The starting design was an antibody Fv set against the helices and loops of a bacterial helix-turn-helix domain-containing protein.

Target: MVLYISTPELLKRYGVTKGTLINWRNKKDFPEPVIKAHGRSSSRYGIKAVDAWERDNGLLESLEIQPLISKRS

Starting design: VH: QVQLVQSGAEVKKPGSSVKVSCKASGGTLTDYAIHWVRQAPGQGLEWMGGIDLEEGILDYNQRFKGRVTITADESTSTAYMELSSLRSEDTAVYYCARMENLGGDKYVFDYWGQGTLVTVSS VL: DIVMTQTPLSLSVTPGQPASISCRSSQSSPHPLLQPYFHWYLQKPGQSPQLLIYFNSNRASGVPDRFSGSGSGTDFTLKISRVEAEDVGVYYCMQEFLSLYTFGQGTKLEIK

Folding the sequences together gives this model.
């Protein structure tokens, strides 16, 4: 089962603005959305790609947030 | 050309609410985000919050989150800011501003409405 | 809480002379991926704010090249190489950081 996370959920998760997230996509290898925003639907990102990026950048500890994919459950 | 036209000045009593409108031209409201900034007389600028319909983002400055409600009507290209439980210190000019991509995905407040004076007095 | 401190708060300049306005954030970055961006606005008497400089050093369209922005980390500077009469007004820095947009107190520029 493939899970997605939306732009608003990511912004709330990291406490950042849309501009910061776009900068990460452009300059820090943050994943591209797998489904672009259209109509009333937000852009959506693959959970596996985001989880890998978070771990590669040490973001979980710095922000004290839970991983999107648990490796121990 | 982009223009943001705000509703007219209002005089309100303490404890009431005010709802300021901001009508955008030169595109639809889903093309860009609208933010609200206020300025008390003789004072500086203070960000209140913003709405982005494309991504479904709704942000508030935590100082105002309990009292500020930001909404938008896509069909009329109009954003609204409602401030409740008004106090005399809420007397200010309220601006709407459009967030623009100025190239390279650099989003910034570039276009501002003319401002709406809200006076709160008993 | 993030506090943005502008220095000076008031500036009186002879036309043709340079001016410099500093802006400092009280919040340092907790992680290299969480970097602040600074923007500069001018509010001329009786007008809405207008963008001068965005993302630290980019000039907005129509802004003369005598305006420049620089800095890094928590310290940023707006410079005017040669002040002109139309430059009067209040200058605000604004920090974009941690889901917040925070303005400095403003610097009033007047012609001496």

All structures and binding outcomes here were computed, and none came from an assay. Binder residues carry H: (heavy) or L: (light), numbered sequentially along each chain, while target residues have no prefix.

In CDR-H2, H:Asp52 formed a salt bridge with Lys18, and H:Glu55 hydrogen-bonded to Thr7, Ser42 and Ser43. CDR-H3 lay along the helix bearing Ile22 and Lys27. In CDR-L1, L:Leu33 and L:Leu34 rested against Trp24, while CDR-L3 followed the loop from Gly15 to Thr17.

The first variant, H:Glu54 to Gln with L:His31 to Asn, was predicted to bind about as well as the start, which remained the incumbent, or best design so far. L:Asn31 traded histidine's packing and its bond to the Asn57 backbone for a hydrogen bond to Ser62. H:Gln54 settled against Ala37, and the gains and losses may have cancelled.

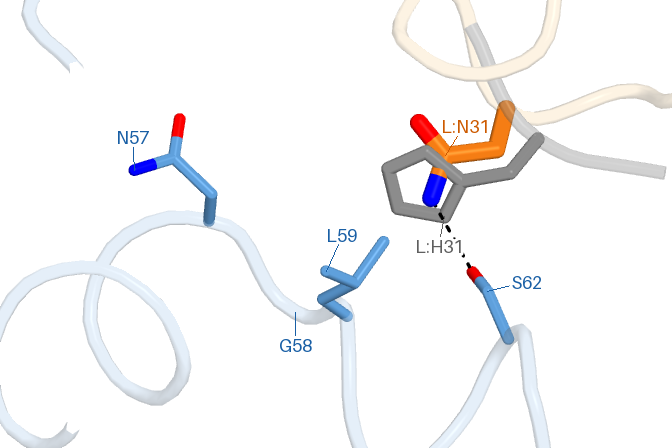
L:His31 to Asn near Asn57, Leu59 and Ser62, with the old side chain gray, the new one orange and target residues blue. Here and below, any dashes link polar atoms that lie close in one sampled model; the description keeps to bonds found in a majority of the models.

When H:Gly56 to Asn and H:Lys106 to Val went in, predicted affinity rose, making this the incumbent. Where glycine had only grazed the target, asparagine hydrogen-bonded to Ser42 and the Arg40 backbone. Valine removed a positive charge from beside Lys27, and H:Glu54 gained a salt bridge to Lys18. Either swap could have helped.

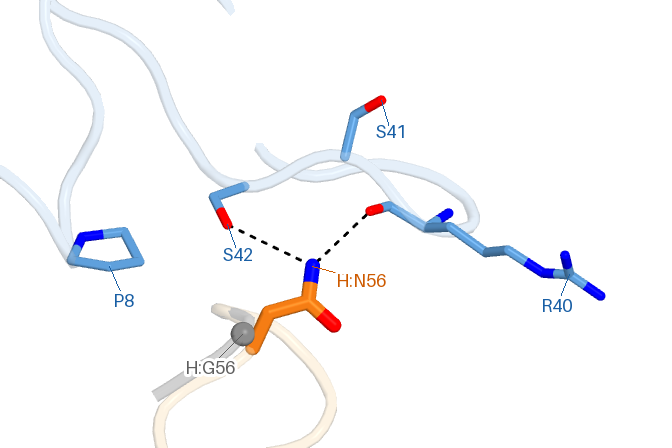
H:Gly56 to Asn beside Arg40 and Ser42.

The binder was next changed by H:Leu102 to Arg and L:Leu100 to Ser. Predicted binding improved, and both were kept. Neither residue at H:102 held a steady contact, and both at L:100 merely brushed Thr17. Beyond L:Ser99 packing against Val16, the contacts offered little explanation.

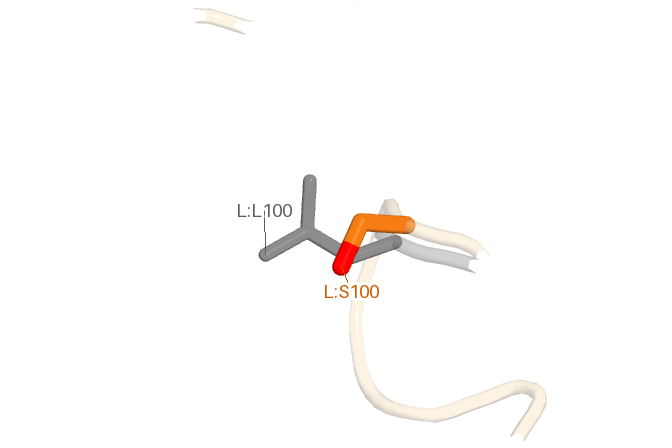
L:Leu100 to Ser, with no target residue close enough to draw.

Following L:Ser99 to Leu and L:Ser100 to Gln, the binder was expected to bind less tightly. Leucine lay against Gly15 and Val16 but lost the backbone hydrogen bond to Gly15, while glutamine stayed peripheral. L:Leu98 also lost its backbone bond to Thr17, suggesting looser pairing between the loops.

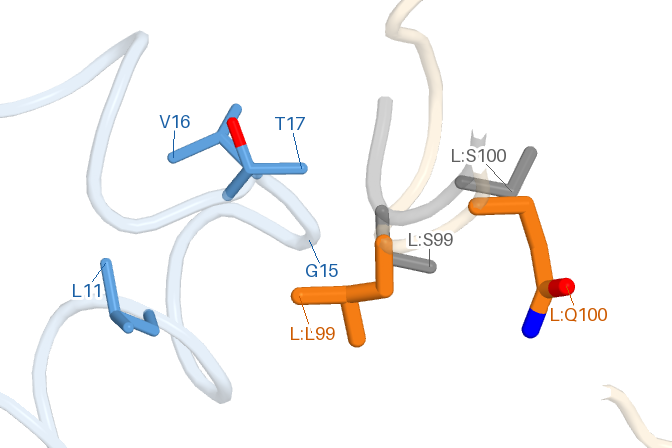
L:Ser99 to Leu and L:Ser100 to Gln near Gly15, Val16 and Thr17.

In a word, the prediction for H:Asn56 to Tyr with L:His31 to Leu was worse. Tyrosine reached the Gly39 backbone and leaned on Arg40, giving up asparagine's bonds to Arg40 and Ser42. Leucine's side chain could not hydrogen-bond to Asn57. Both sites may prefer compact polar groups.

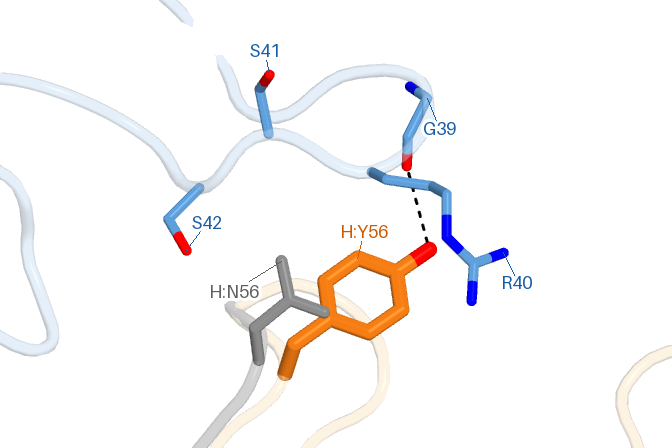
H:Asn56 to Tyr beside Gly39, Arg40 and Ser42.

Against the incumbent, the variant with H:Tyr107 to Arg and L:Ser99 to Asn was modelled to bind about the same. Arginine dropped tyrosine's contact with Ile22, but H:Val106 took it up, perhaps compensating. Asparagine preserved serine's backbone bond to Gly15 and its packing against Val16.

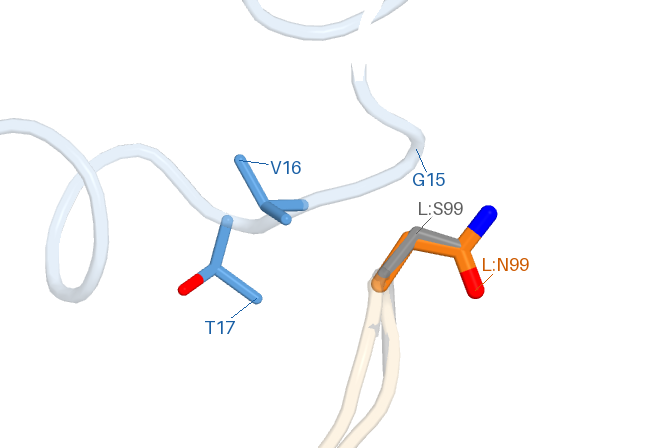
L:Ser99 to Asn beside Gly15, Val16 and Thr17.

With L:Glu96 to Thr and L:Ser99 to Leu introduced, computed affinity fell sharply. The shorter threonine still touched Thr17 but lost glutamate's hydrogen bond to it. Leucine kept the Gly15 bond this time and added contact with Leu11, which cast suspicion on the L:96 swap without isolating it.

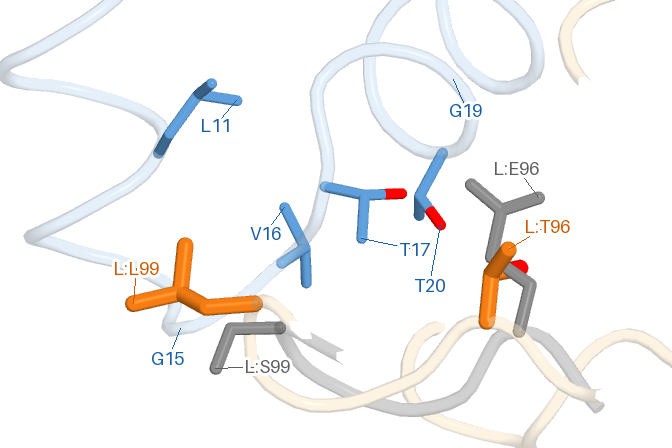
L:Ser99 to Leu and L:Glu96 to Thr near Gly15, Thr17 and Thr20.

The swaps H:Glu55 to Asp and H:Asp105 to Asn had little net effect on predicted binding. H:Asp55, one carbon shorter, exchanged the hydrogen bonds to Thr7 and Ser43 for a salt bridge with Lys18. H:Asn105 gained a backbone bond to Asn26, while H:Asn56 lost its bonds, apparently an even trade overall.

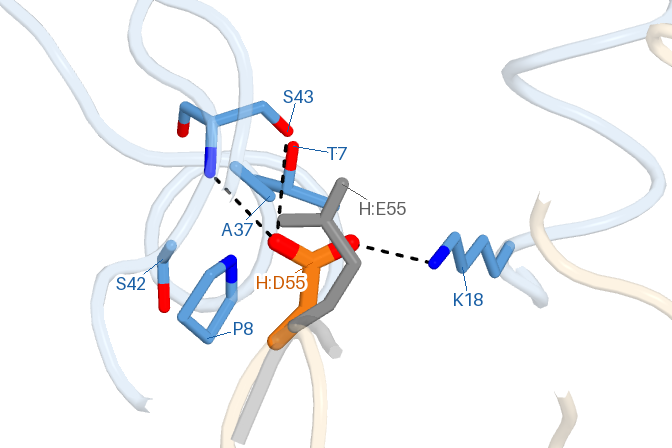
H:Glu55 to Asp among Thr7, Lys18, Ser42 and Ser43.

After H:Glu55 to Asp was paired with L:His31 to Asn, the binder was expected to hold about as tightly as the incumbent. Aspartate again bridged to Lys18 at the expense of glutamate's hydrogen bonds. Asparagine kept the Asn57 bond and added one to Ser62, but left Leu59. Neither swap was carried forward from this variant.

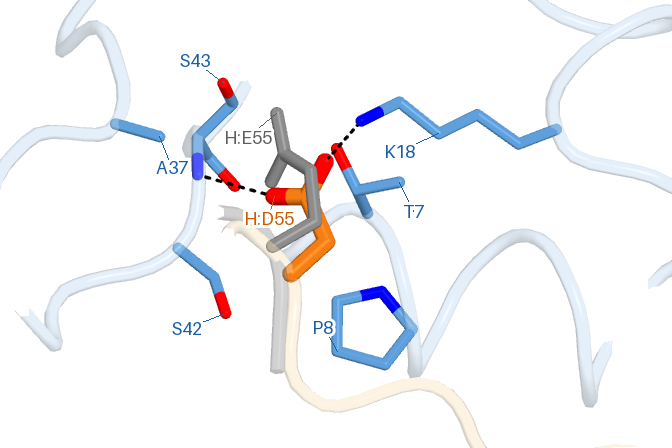
H:Glu55 to Asp near Thr7, Pro8 and Lys18.

The predicted verdict on L:Phe55 to Asn with L:Ser99 to Tyr was far worse. Phenylalanine had covered Gly19 and Asn23, whereas asparagine made no lasting contact. Tyrosine kept the Gly15 backbone bond but came off Val16. Lost packing at either site could have contributed.

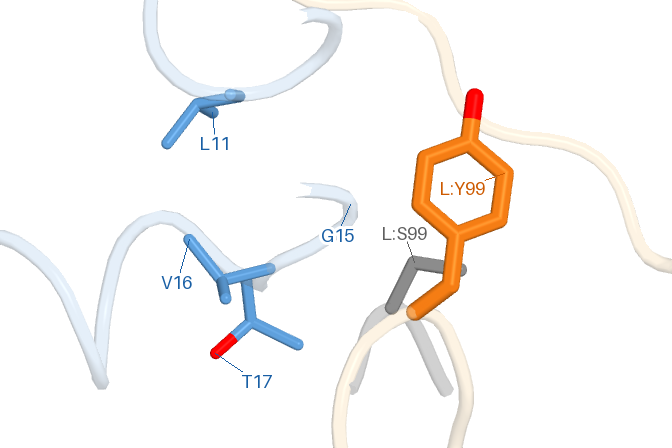
L:Ser99 to Tyr near Leu11, Gly15 and Val16.

Compared with the incumbent, H:Asp105 to Gly with L:Leu34 to Ile was predicted to bind far more weakly. Glycine gave up only a glancing contact with Asn26, and isoleucine kept Trp24 and Leu63 while losing Leu59. These small changes hardly explained the drop, though glycine's flexibility or isoleucine's branching might have disturbed the loops.

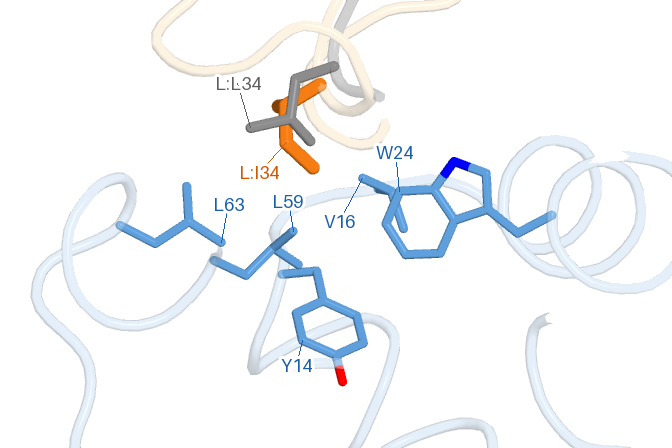
L:Leu34 to Ile among Trp24, Leu59 and Leu63.

When H:Glu55 to Thr and L:Glu96 to Gln were put in, modelled affinity dropped steeply. Threonine lost the whole hydrogen-bond network at H:55, and glutamine scarcely reached Thr17. The binder shifted on the target, and H:Asp52 lost its bridge to Lys18, suggesting that one or both glutamates helped hold the orientation.

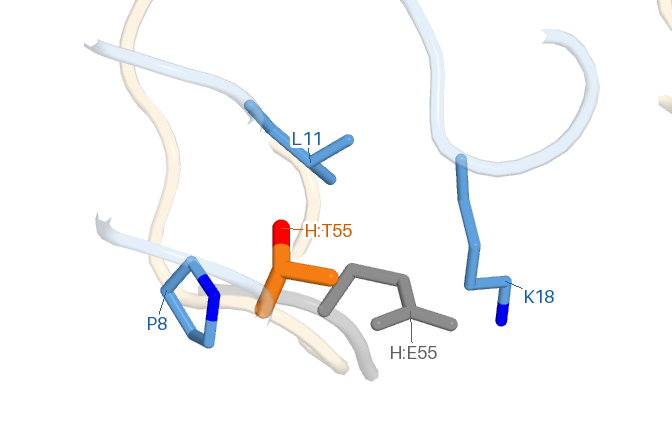
H:Glu55 to Thr near Pro8, Leu11 and Lys18, with the old binder laid onto the new pose.

The binder was then changed by H:Glu55 to Trp and L:Tyr37 to Ser. A large predicted impairment followed. Tryptophan lay against Thr7, Lys18 and Ser43 without replacing glutamate's hydrogen bonds. Serine, probably too short, lost tyrosine's contacts with Thr20 and Asn23.

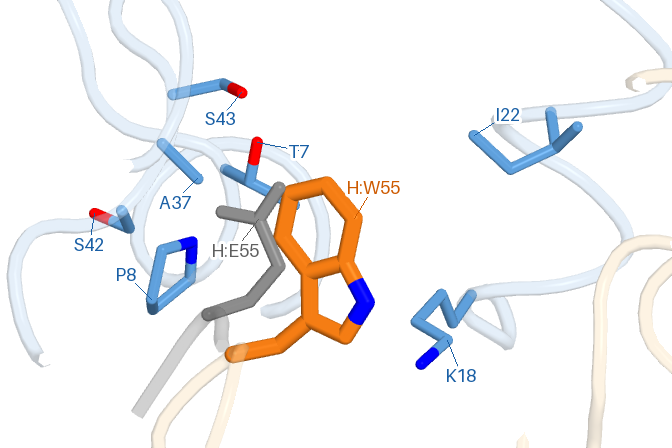
H:Glu55 to Trp among Thr7, Lys18 and Ser43.

Following L:His31 to Asn and L:Gln35 to Gly, the binder was predicted to bind more tightly and became the incumbent. Asparagine left Leu59 but hydrogen-bonded to both Ser62 and the Asn57 backbone. Position L:35 had no stable target contact before or after. Since earlier variants carrying L:Asn31 had only tied, glycine may have helped the loop settle, though it was never tried alone.

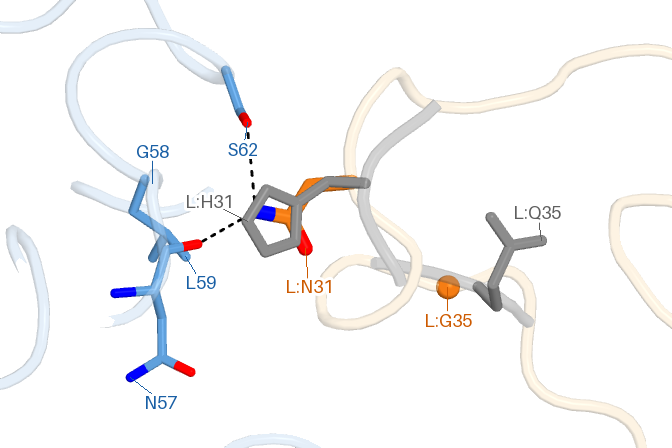
L:His31 to Asn and L:Gln35 to Gly, with Asn57, Leu59 and Ser62.

Summed up in a word, the prediction for H:Asn101 to His with H:Asp105 to Glu was neutral. Histidine lost asparagine's contacts with Ile22 and Asn26, and glutamate traded the Lys27 salt bridge for a backbone bond to Asn26. New packing by H:Tyr107 against Lys18 and Ile22 may have made up the difference.

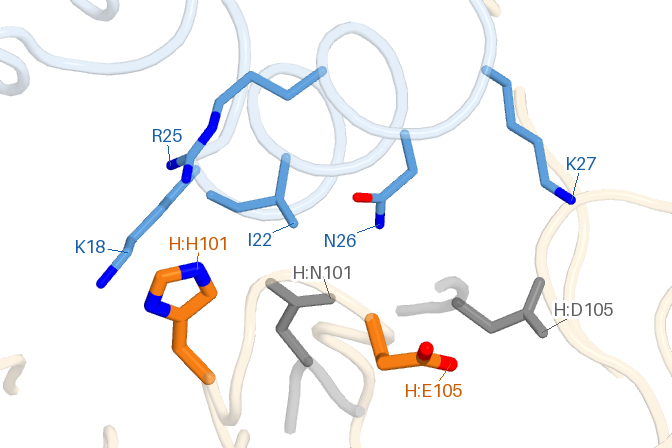
H:Asp105 to Glu and H:Asn101 to His near Ile22, Asn26 and Lys27.

Set against the incumbent, H:Asn56 to Arg with L:Leu34 to His was computed to bind much more weakly. Arginine left Arg40 for the Gly39 backbone, possibly reflecting repulsion between like charges. Histidine kept leucine's partners and added Tyr14 and Val16, but burying a polar ring in this hydrophobic patch may have been costly.

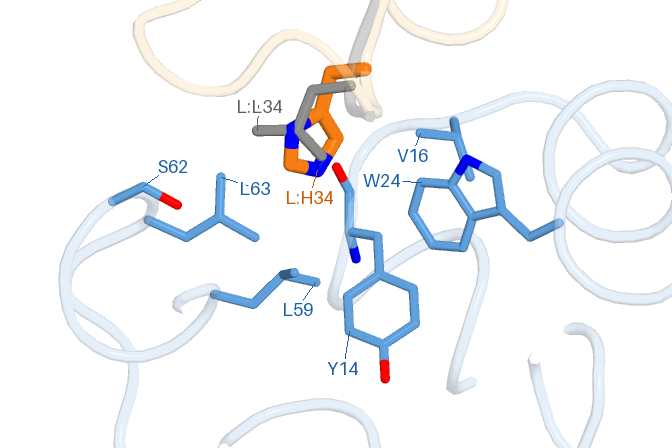
L:Leu34 to His among Tyr14, Val16, Trp24 and Leu63.

The best design overall carried H:Gly56 to Asn, H:Leu102 to Arg, H:Lys106 to Val, L:His31 to Asn, L:Gln35 to Gly and L:Leu100 to Ser. It was predicted to bind far better than the start, with a confidently modelled interface.

Final design: VH: QVQLVQSGAEVKKPGSSVKVSCKASGGTLTDYAIHWVRQAPGQGLEWMGGIDLEENILDYNQRFKGRVTITADESTSTAYMELSSLRSEDTAVYYCARMENRGGDVYVFDYWGQGTLVTVSS VL: DIVMTQTPLSLSVTPGQPASISCRSSQSSPNPLLGPYFHWYLQKPGQSPQLLIYFNSNRASGVPDRFSGSGSGTDFTLKISRVEAEDVGVYYCMQEFLSSYTFGQGTKLEIK

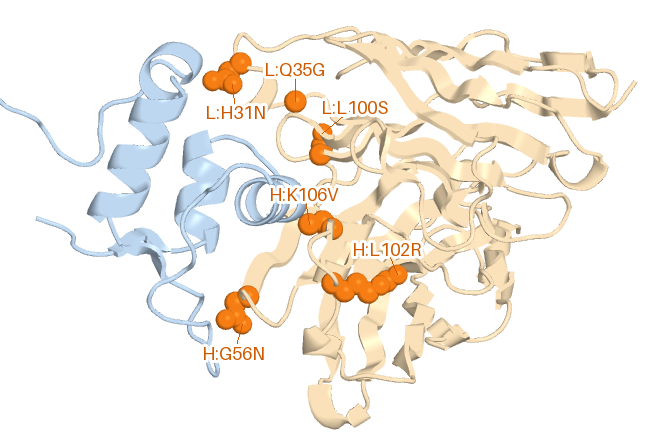
The final complex, with the target pale blue, the binder pale orange and side chains that differ from the start as orange spheres.

On the heavy chain, the predictions favored acidic residues around Lys18: H:Asp52 and H:Glu54 for salt bridges, and H:Glu55 for hydrogen bonds to Thr7, Ser42 and Ser43, with Asp tolerated there. They also favored Asn at H:56 beside Arg40 and an uncharged residue at H:106. CDR-H3 otherwise accepted several swaps.

On the light chain, they favored leucines at L:33 and L:34 against Trp24, a hydrogen-bonding side chain at L:31, aromatics at L:37 and L:55 near Thr20, Glu at L:96 for Thr17, and a small polar residue at L:99 whose backbone paired with Gly15. The changes to avoid were removing the acids at H:55 or L:96, shrinking those aromatics, replacing L:Leu34, and adding bulky side chains at H:56 or L:99. Because every variant paired two swaps, each of these preferences remained an inference.